# Editing a minibinder against a hemerythrin-like protein

The target is a hemerythrin-like domain-containing protein from Ceratobasidiaceae.

Target sequence: MCSLSVIPTIPGIPTDLSTIDYVEAYPYDTAFMHNCLIRAFNQIGAASMKVLPVEMVNFVKYVDAFCETLRRHCEGENKIIFPRLSASIALDGEDNKELLGFLERVENWVQEAVRIPEKVDLIELVTAMEIMAPVLSKNMHGQVNHMSSSALRSSLSGPELRALVNDDIAWIAQNSRMEYFLPFLVLHHDFSTNEAWPGLPDEAKSALPELVAANSECWNYAPFNLSGQPQR

Starting binder: PRHERLFEGKSISNMSPEQLRELFEILLRVFKAILEMAGVEITEEQIERVRDSSEREIEAAMQYRRAEERLAA

The predicted pose of the binder on its target:
């Protein structure tokens, strides 16, 4: 599988996004989240070429974490955030629906891999991922490109956008398995591009070592460790 | 089917029910902290949903473990 490009880091952004108006910060927040998803896509592709039967249970957990994270991210945008944005940005909601349609095939692969783990079909996984790849890349890059500060300000203020994103965070927390979602974010984020993201409360930061350890072999597929160092 | 029953992970699959409960109490504290950061009032329904989900995961893990032990015999 070919690797997808991450969204480029824009020079001069503040280390801590909380120091600027949130309509200026939100596109970077979105780009960091999208890059976590892009990196996970690339890791699945690389691992699918060499995963061994003894590793399969943990590899499927990793793929499942990607699926849940991508689905909840897109659903939260469509349900909570995009309805309040201008029509030009809100059209990304149809792109999210298209992406989730392709994701369904990967999710079906996960369900079959759980049901009959001794007959896992890696060719089907690679096929489903390759079919999804162009739509995923277009969606992840396109949404950020559509989020100019002027477009966002035409719909709502920074504090109003902050409130919507907080509602989305709460919805994701209620609808996702936090023992997978939180390690996923931290282990797919490139801390060299921004040390403060993601903005987690202290209790979540303190729990991360135990959450990662609880599924440590699943997280061996991630591109970074908890120290932010690349892993091989 | 729910994704939390995917596979026996080496770490979670090897935890006792007590260790799993301790892990899920950590997750409940994290859940509360995230809601507080988001400025969303924490309701008893939200807390109970998280607790119920955790207990179902423990029960499923134990049932799966018992089924695998019978097949290996």

Every structure and outcome here is a computed prediction, and none has been measured in an experiment.

## Trial 1: serine in place of Leu6, threonine in place of Met15, leucine in place of Ile26, lysine in place of Ile34

On the binder, Leu6 has no lasting contact, while Met15 rests on the target's Ala214, Ile26 grazes its Ala207, and Ile34 sits against its Leu182 and Pro201. What does a more polar set do?

Prediction: The variant comes out far behind the starting design, with no reliable pose. Putting lysine's charge on a hydrophobic patch is a plausible cause, though no edit is isolated.

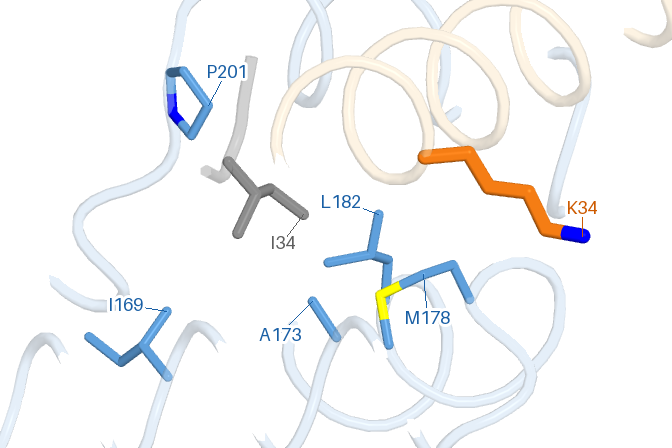
Lysine (orange) in place of Ile34 (gray), overlaid on the earlier pose near the target's Leu182 and Pro201 (blue). These views use one predicted model apiece and draw its polar contacts as dashes; the text goes by what most predictions agree on, which may be fewer bonds.

## Trial 2: isoleucine in place of Glu8, tyrosine in place of Phe24, tyrosine in place of Ala33, histidine in place of Ile34

The binder's Ala33 and Ile34 flank the target's Pro201, Phe24 brushes the target's Glu179, and Glu8 holds nothing. How do rings fare here?

Prediction: The effect is strongly negative, again without a dependable pose. Both variants that make position 34 polar fall far behind, hinting that it needs a hydrophobic residue, although crowding by Tyr33 could also contribute.

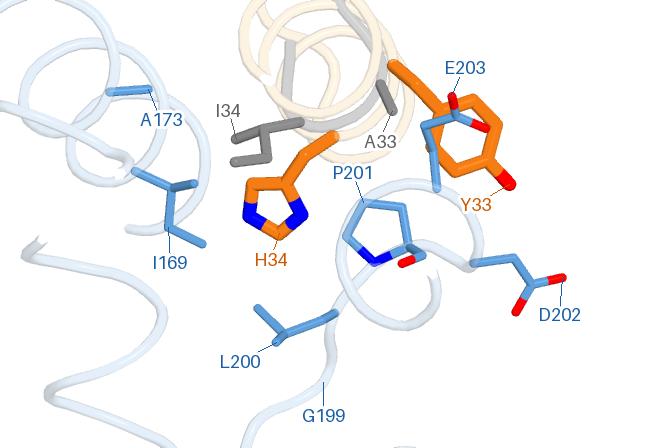
Histidine in place of Ile34 and tyrosine in place of Ala33, overlaid on the earlier pose around the target's Pro201.

## Trial 3: tyrosine in place of His3, histidine in place of Arg5

Neither original residue in the binder's opening loop touches the target steadily. Does changing them matter?

Prediction: The pair is neutral. Tyr3 reaches the target's Glu210 and His5 stays free, so this peripheral contact appears to add little.

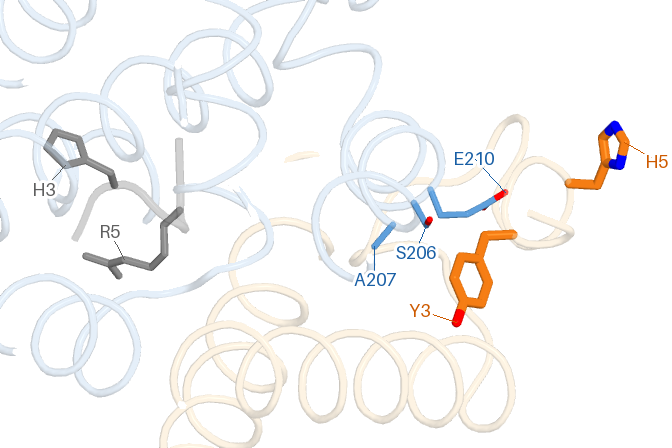
Tyrosine in place of His3 and histidine in place of Arg5, in the new pose with the target's Glu210.

## Trial 4: lysine in place of Arg49

Arg49, in the binder's second helix, hydrogen-bonds to the target's Gln174. What happens with a shorter positive side chain?

Prediction: The variant draws level with the incumbent. Lys49 finds no steady partner, suggesting that the hydrogen bond is dispensable.

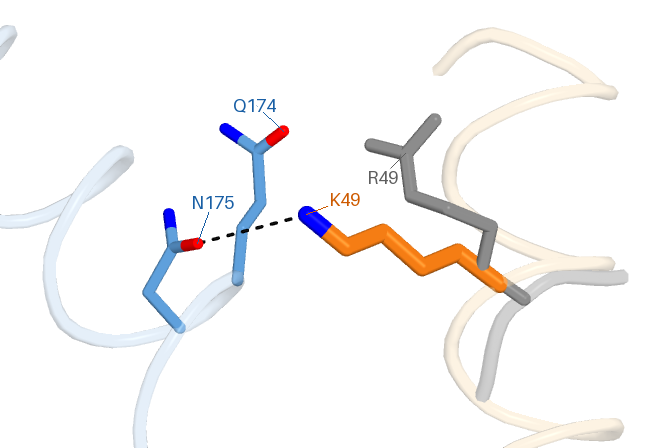
Lysine in place of Arg49, beside the target's Gln174 and Asn175.

## Trial 5: valine in place of Phe7, methionine in place of Lys10

Both binder loop residues lack stable contacts. What comes of aliphatic replacements?

Prediction: There is no appreciable change. In a shifted pose, Met10 meets the target's Val114 and the binder's Ile26 meets Glu210, but the binder's Ile12 leaves the target's Ala214. These changes may cancel.

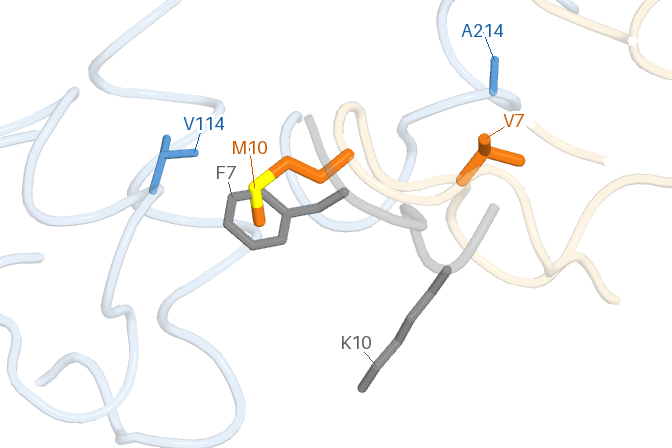
Valine in place of Phe7 and methionine in place of Lys10, in the new pose with the target's Val114 and Ala214.

## Trial 6: aspartate in place of Lys10

The binder's Lys10 has no regular partner. Does reversing its charge register?

Prediction: The edit is neutral. Asp10 only skims the target's Ala214 and Asn215, so charge seems unimportant here.

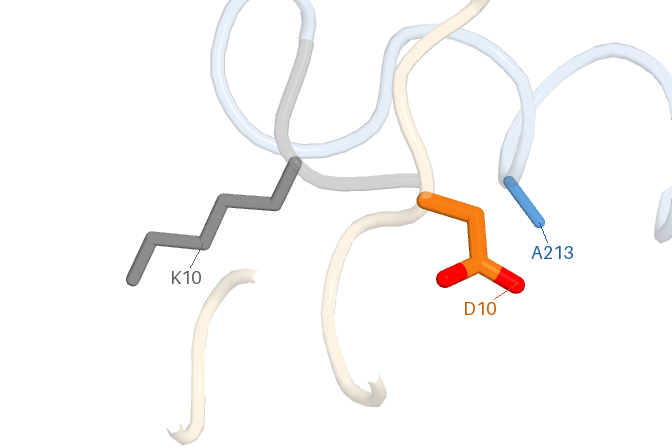
Aspartate in place of Lys10, in the new pose near the target's Ala213.

## Trial 7: asparagine in place of Glu8, threonine in place of Ser11

In the binder's loop, Glu8 is free and Ser11 grazes the target's Ala213 and Ala214. What do these modest swaps bring?

Prediction: The variant ties with the incumbent. Neither new residue makes steady contact. The pose moves and the binder's Ile12 loses its backbone hydrogen bond to the target's Ala214, perhaps offset by Ile26 reaching the target's Glu210.

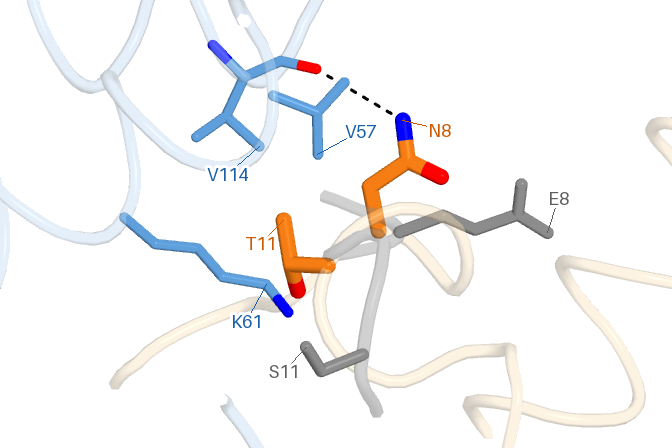
Threonine in place of Ser11 and asparagine in place of Glu8, in the new pose with the target's Val57, Lys61 and Val114.

## Trial 8: phenylalanine in place of Met15, tyrosine in place of Arg29, serine in place of Val30, arginine in place of Glu57

The binder's Met15, Arg29 and Val30 touch the target's Ala214, Glu203 (lightly) and Ala204 respectively, and its Glu57 lies near the target's like-charged Glu179. How does this combination compare?

Prediction: The net effect is neutral. Arg57 forms a salt bridge with Glu179, and the other new residues keep their predecessors' partners. However, the binder's Ile34 slips off the target's Leu182, possibly cancelling any gain.

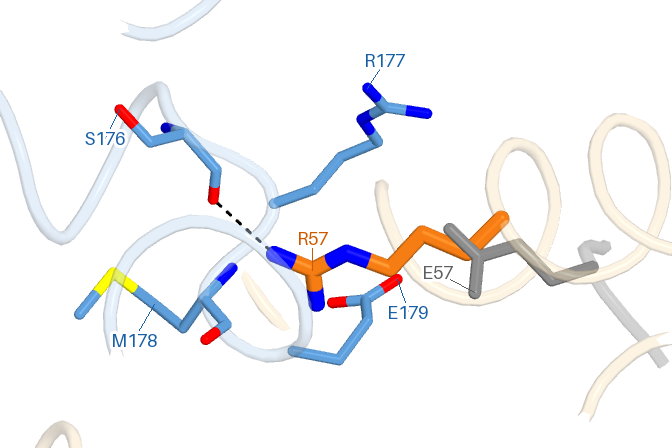
Arginine in place of Glu57, beside the target's Arg177 and Glu179.

## Trial 9: tyrosine in place of Phe24, glutamine in place of Met37, methionine in place of Gln46, lysine in place of Arg49

The binder's Phe24 brushes the target's Glu179, Met37 leans on its Pro201, and Gln46 and Arg49 both engage its Gln174. What follows from changing both helices?

Prediction: The variant comes out ahead and becomes the incumbent, carrying all four edits forward. Gln37 stays on Pro201 while its amide hydrogen-bonds to the backbone of the target's Gly199. Met46 and Lys49 lie against Gln174, Lys49 bonds to the target's Asn175, and Tyr24 is unengaged. The new hydrogen bonds may help, but credit cannot be divided, and Lys49 alone was neutral.

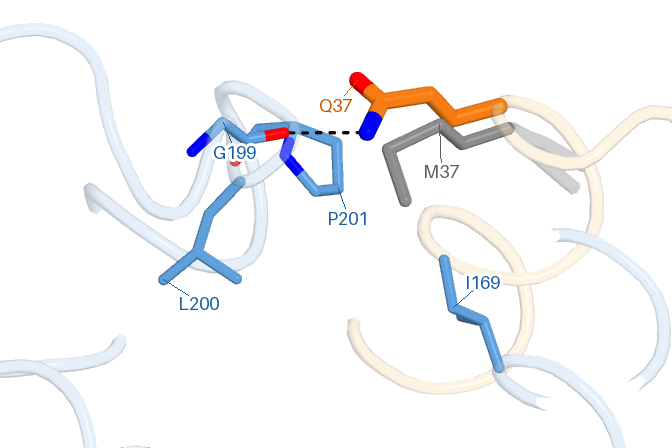
Glutamine in place of Met37, beside the target's Gly199 and Pro201.

## Trial 10: histidine in place of Phe7

The incumbent's Phe7 now rests on the target's Glu210 and Ala213. How does a more polar ring compare?

Prediction: The design holds level. His7 gives up those contacts, which therefore seem to contribute little.

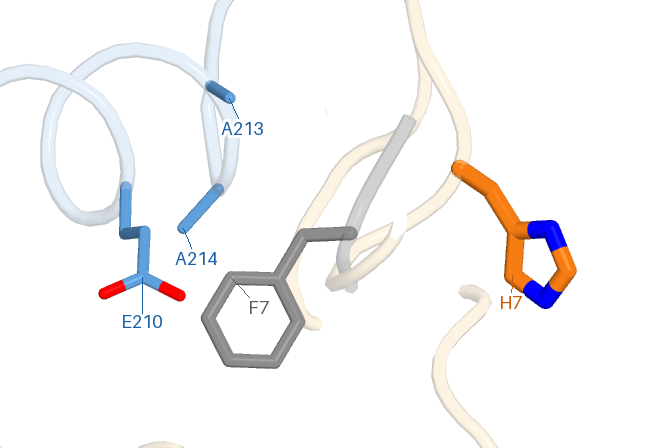
Histidine in place of Phe7, near the target's Glu210 and Ala213.

## Trial 11: arginine in place of Met15, tyrosine in place of Leu27

The binder's Met15 covers the target's Ala214, and Leu27 nestles against its Met178 and Glu179. What do larger, more polar residues do?

Prediction: The pair is deleterious. Tyr27 bonds to the backbone of the target's Ser176 but leaves Glu179, while Arg15 makes only glancing contacts. The pose shifts, breaking the backbone bond from the binder's Ile12 to Ala214. Either edit could be disturbing the fit.

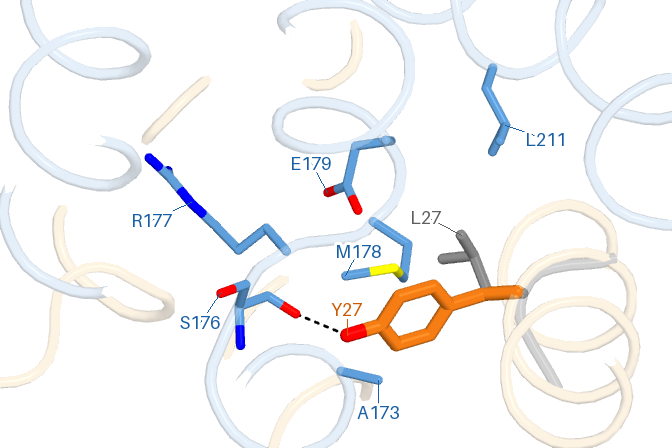
Tyrosine in place of Leu27, near the target's Ser176, Met178 and Glu179.

## Trial 12: phenylalanine in place of Leu23

The incumbent's Leu23, in the first helix, only just reaches the target's Leu211. What does an aromatic side chain change?

Prediction: The effect is positive, and Phe23 joins the incumbent. It fits against the target's Glu179, Leu211 and Ala214, and the binder's Tyr24 gains a hydrogen bond to Glu179. The ring probably fills space that leucine left open, outweighing a few contacts lost elsewhere.

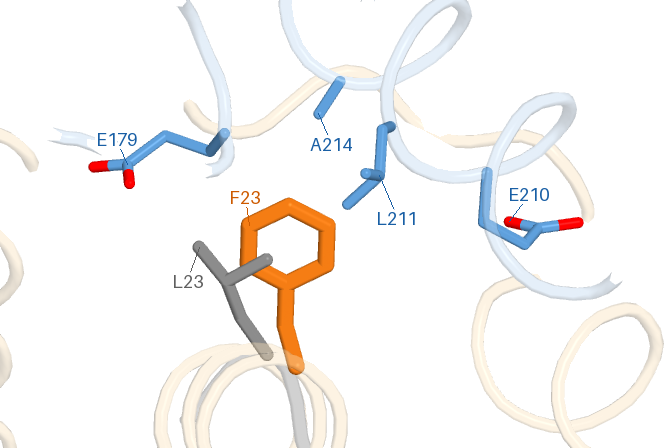
Phenylalanine in place of Leu23, among the target's Glu179, Leu211 and Ala214.

## Trial 13: isoleucine in place of Glu4, arginine in place of Lys10, tyrosine in place of Gln37, aspartate in place of Glu57

The binder's Glu4 is free and Lys10 skims the target's Ala213 and Ala214. Gln37 bonds to the target's Gly199, and Glu57 sits near its Glu179. Where do these swaps lead?

Prediction: The variant neither gains nor loses. Tyr37 trades the hydrogen bond for packing along the target's Gly199, Leu200 and Pro201, perhaps an even exchange. Asp57 remains near a like charge, and the loop edits touch only lightly.

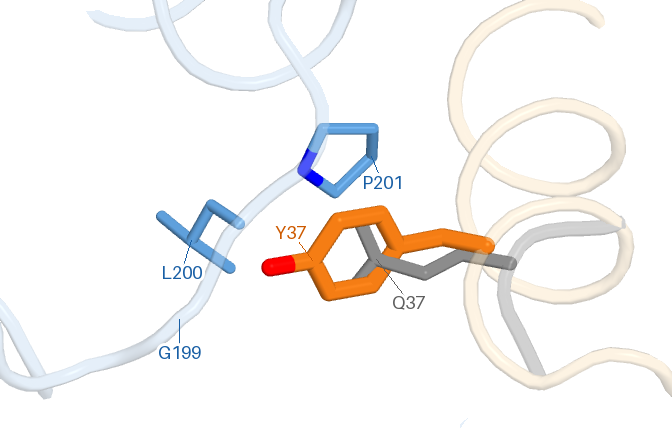
Tyrosine in place of Gln37, along the target's Gly199, Leu200 and Pro201.

## Trial 14: threonine in place of Ser11, threonine in place of Ser13

The binder's Ser11 grazes the target's Ala213 and Ala214, while Ser13 has no partner. Do added methyl groups count?

Prediction: The pair is beneficial, and both edits enter the incumbent. Thr11 adds just a faint touch on the target's Ser216, and Thr13 stays free, so contacts do not explain the gain.

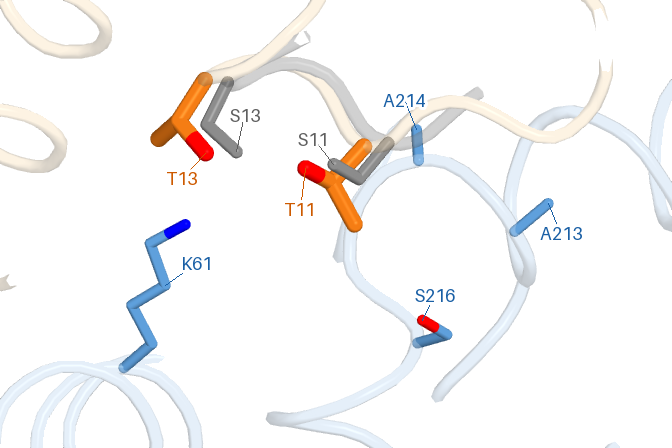
Threonine in place of both Ser11 and Ser13, with the target's Ala213, Ala214 and Ser216.

## Trial 15: arginine in place of Gly9, phenylalanine in place of Leu27, leucine in place of Lys49, isoleucine in place of Leu71

The binder's Gly9 brushes the target's Ala213, and Leu27 contacts its Met178, Glu179 and Leu211. Lys49 bonds to the target's Asn175, and Leu71 rests on its Pro117 and Glu118. How does this set fare?

Prediction: It comes out far behind. Phe27 keeps only Met178, Leu49 and Ile71 disengage, and Arg9 adds nothing. Both variants with a ring at position 27 lose ground, suggesting that leucine fits better, though neither isolates that edit.

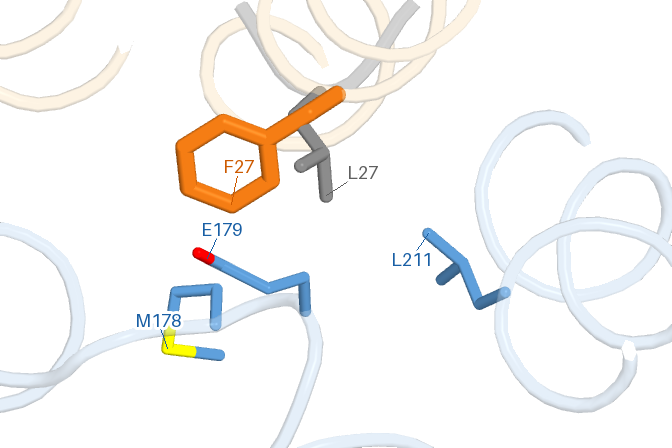
Phenylalanine in place of Leu27, near the target's Met178, Glu179 and Leu211.

## The final design

The best design combines the edits of trials 9, 12 and 14. It comes out far ahead of the start in the prediction, with a confidently modelled interface.

Final binder: PRHERLFEGKTITNMSPEQLREFYEILLRVFKAILEQAGVEITEEMIEKVRDSSEREIEAAMQYRRAEERLAA

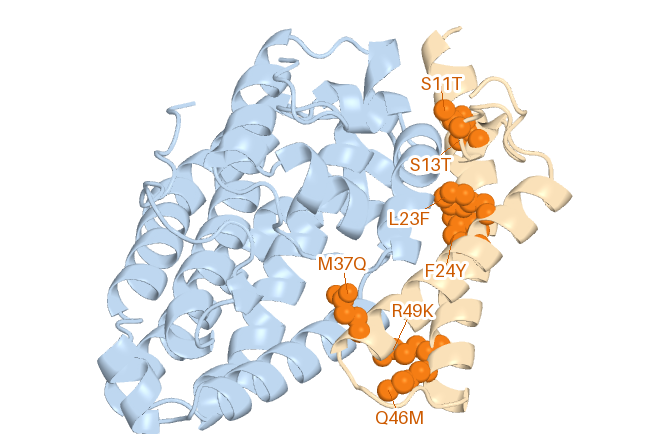
The final complex, with the target pale blue, the binder pale orange and the changed side chains as orange spheres.

## What this target wants from a binder

The predictions favor a largely hydrophobic face on the binder's first helix. Phe23, the only edit beneficial in isolation, and Leu27 cover the target's Glu179 and Leu211. Phe31 lies on the target's Ala173 and Gln174, and Ile34 on its Leu182 and Pro201.

Polar contacts border this face: the binder's Tyr24 bonds to the target's Glu179, Gln37 to its Gly199 backbone, and Lys49 to its Asn175. In the binder's loop, Ile12 and Met15 hold the target's Ala214, and the paired threonines at 11 and 13 are favored, while positions 7 and 10 tolerate variety.

On the evidence of combined edits, the predictions argue against polar residues at binder position 34 and aromatic rings at 27, and more tentatively against polar residues at 15.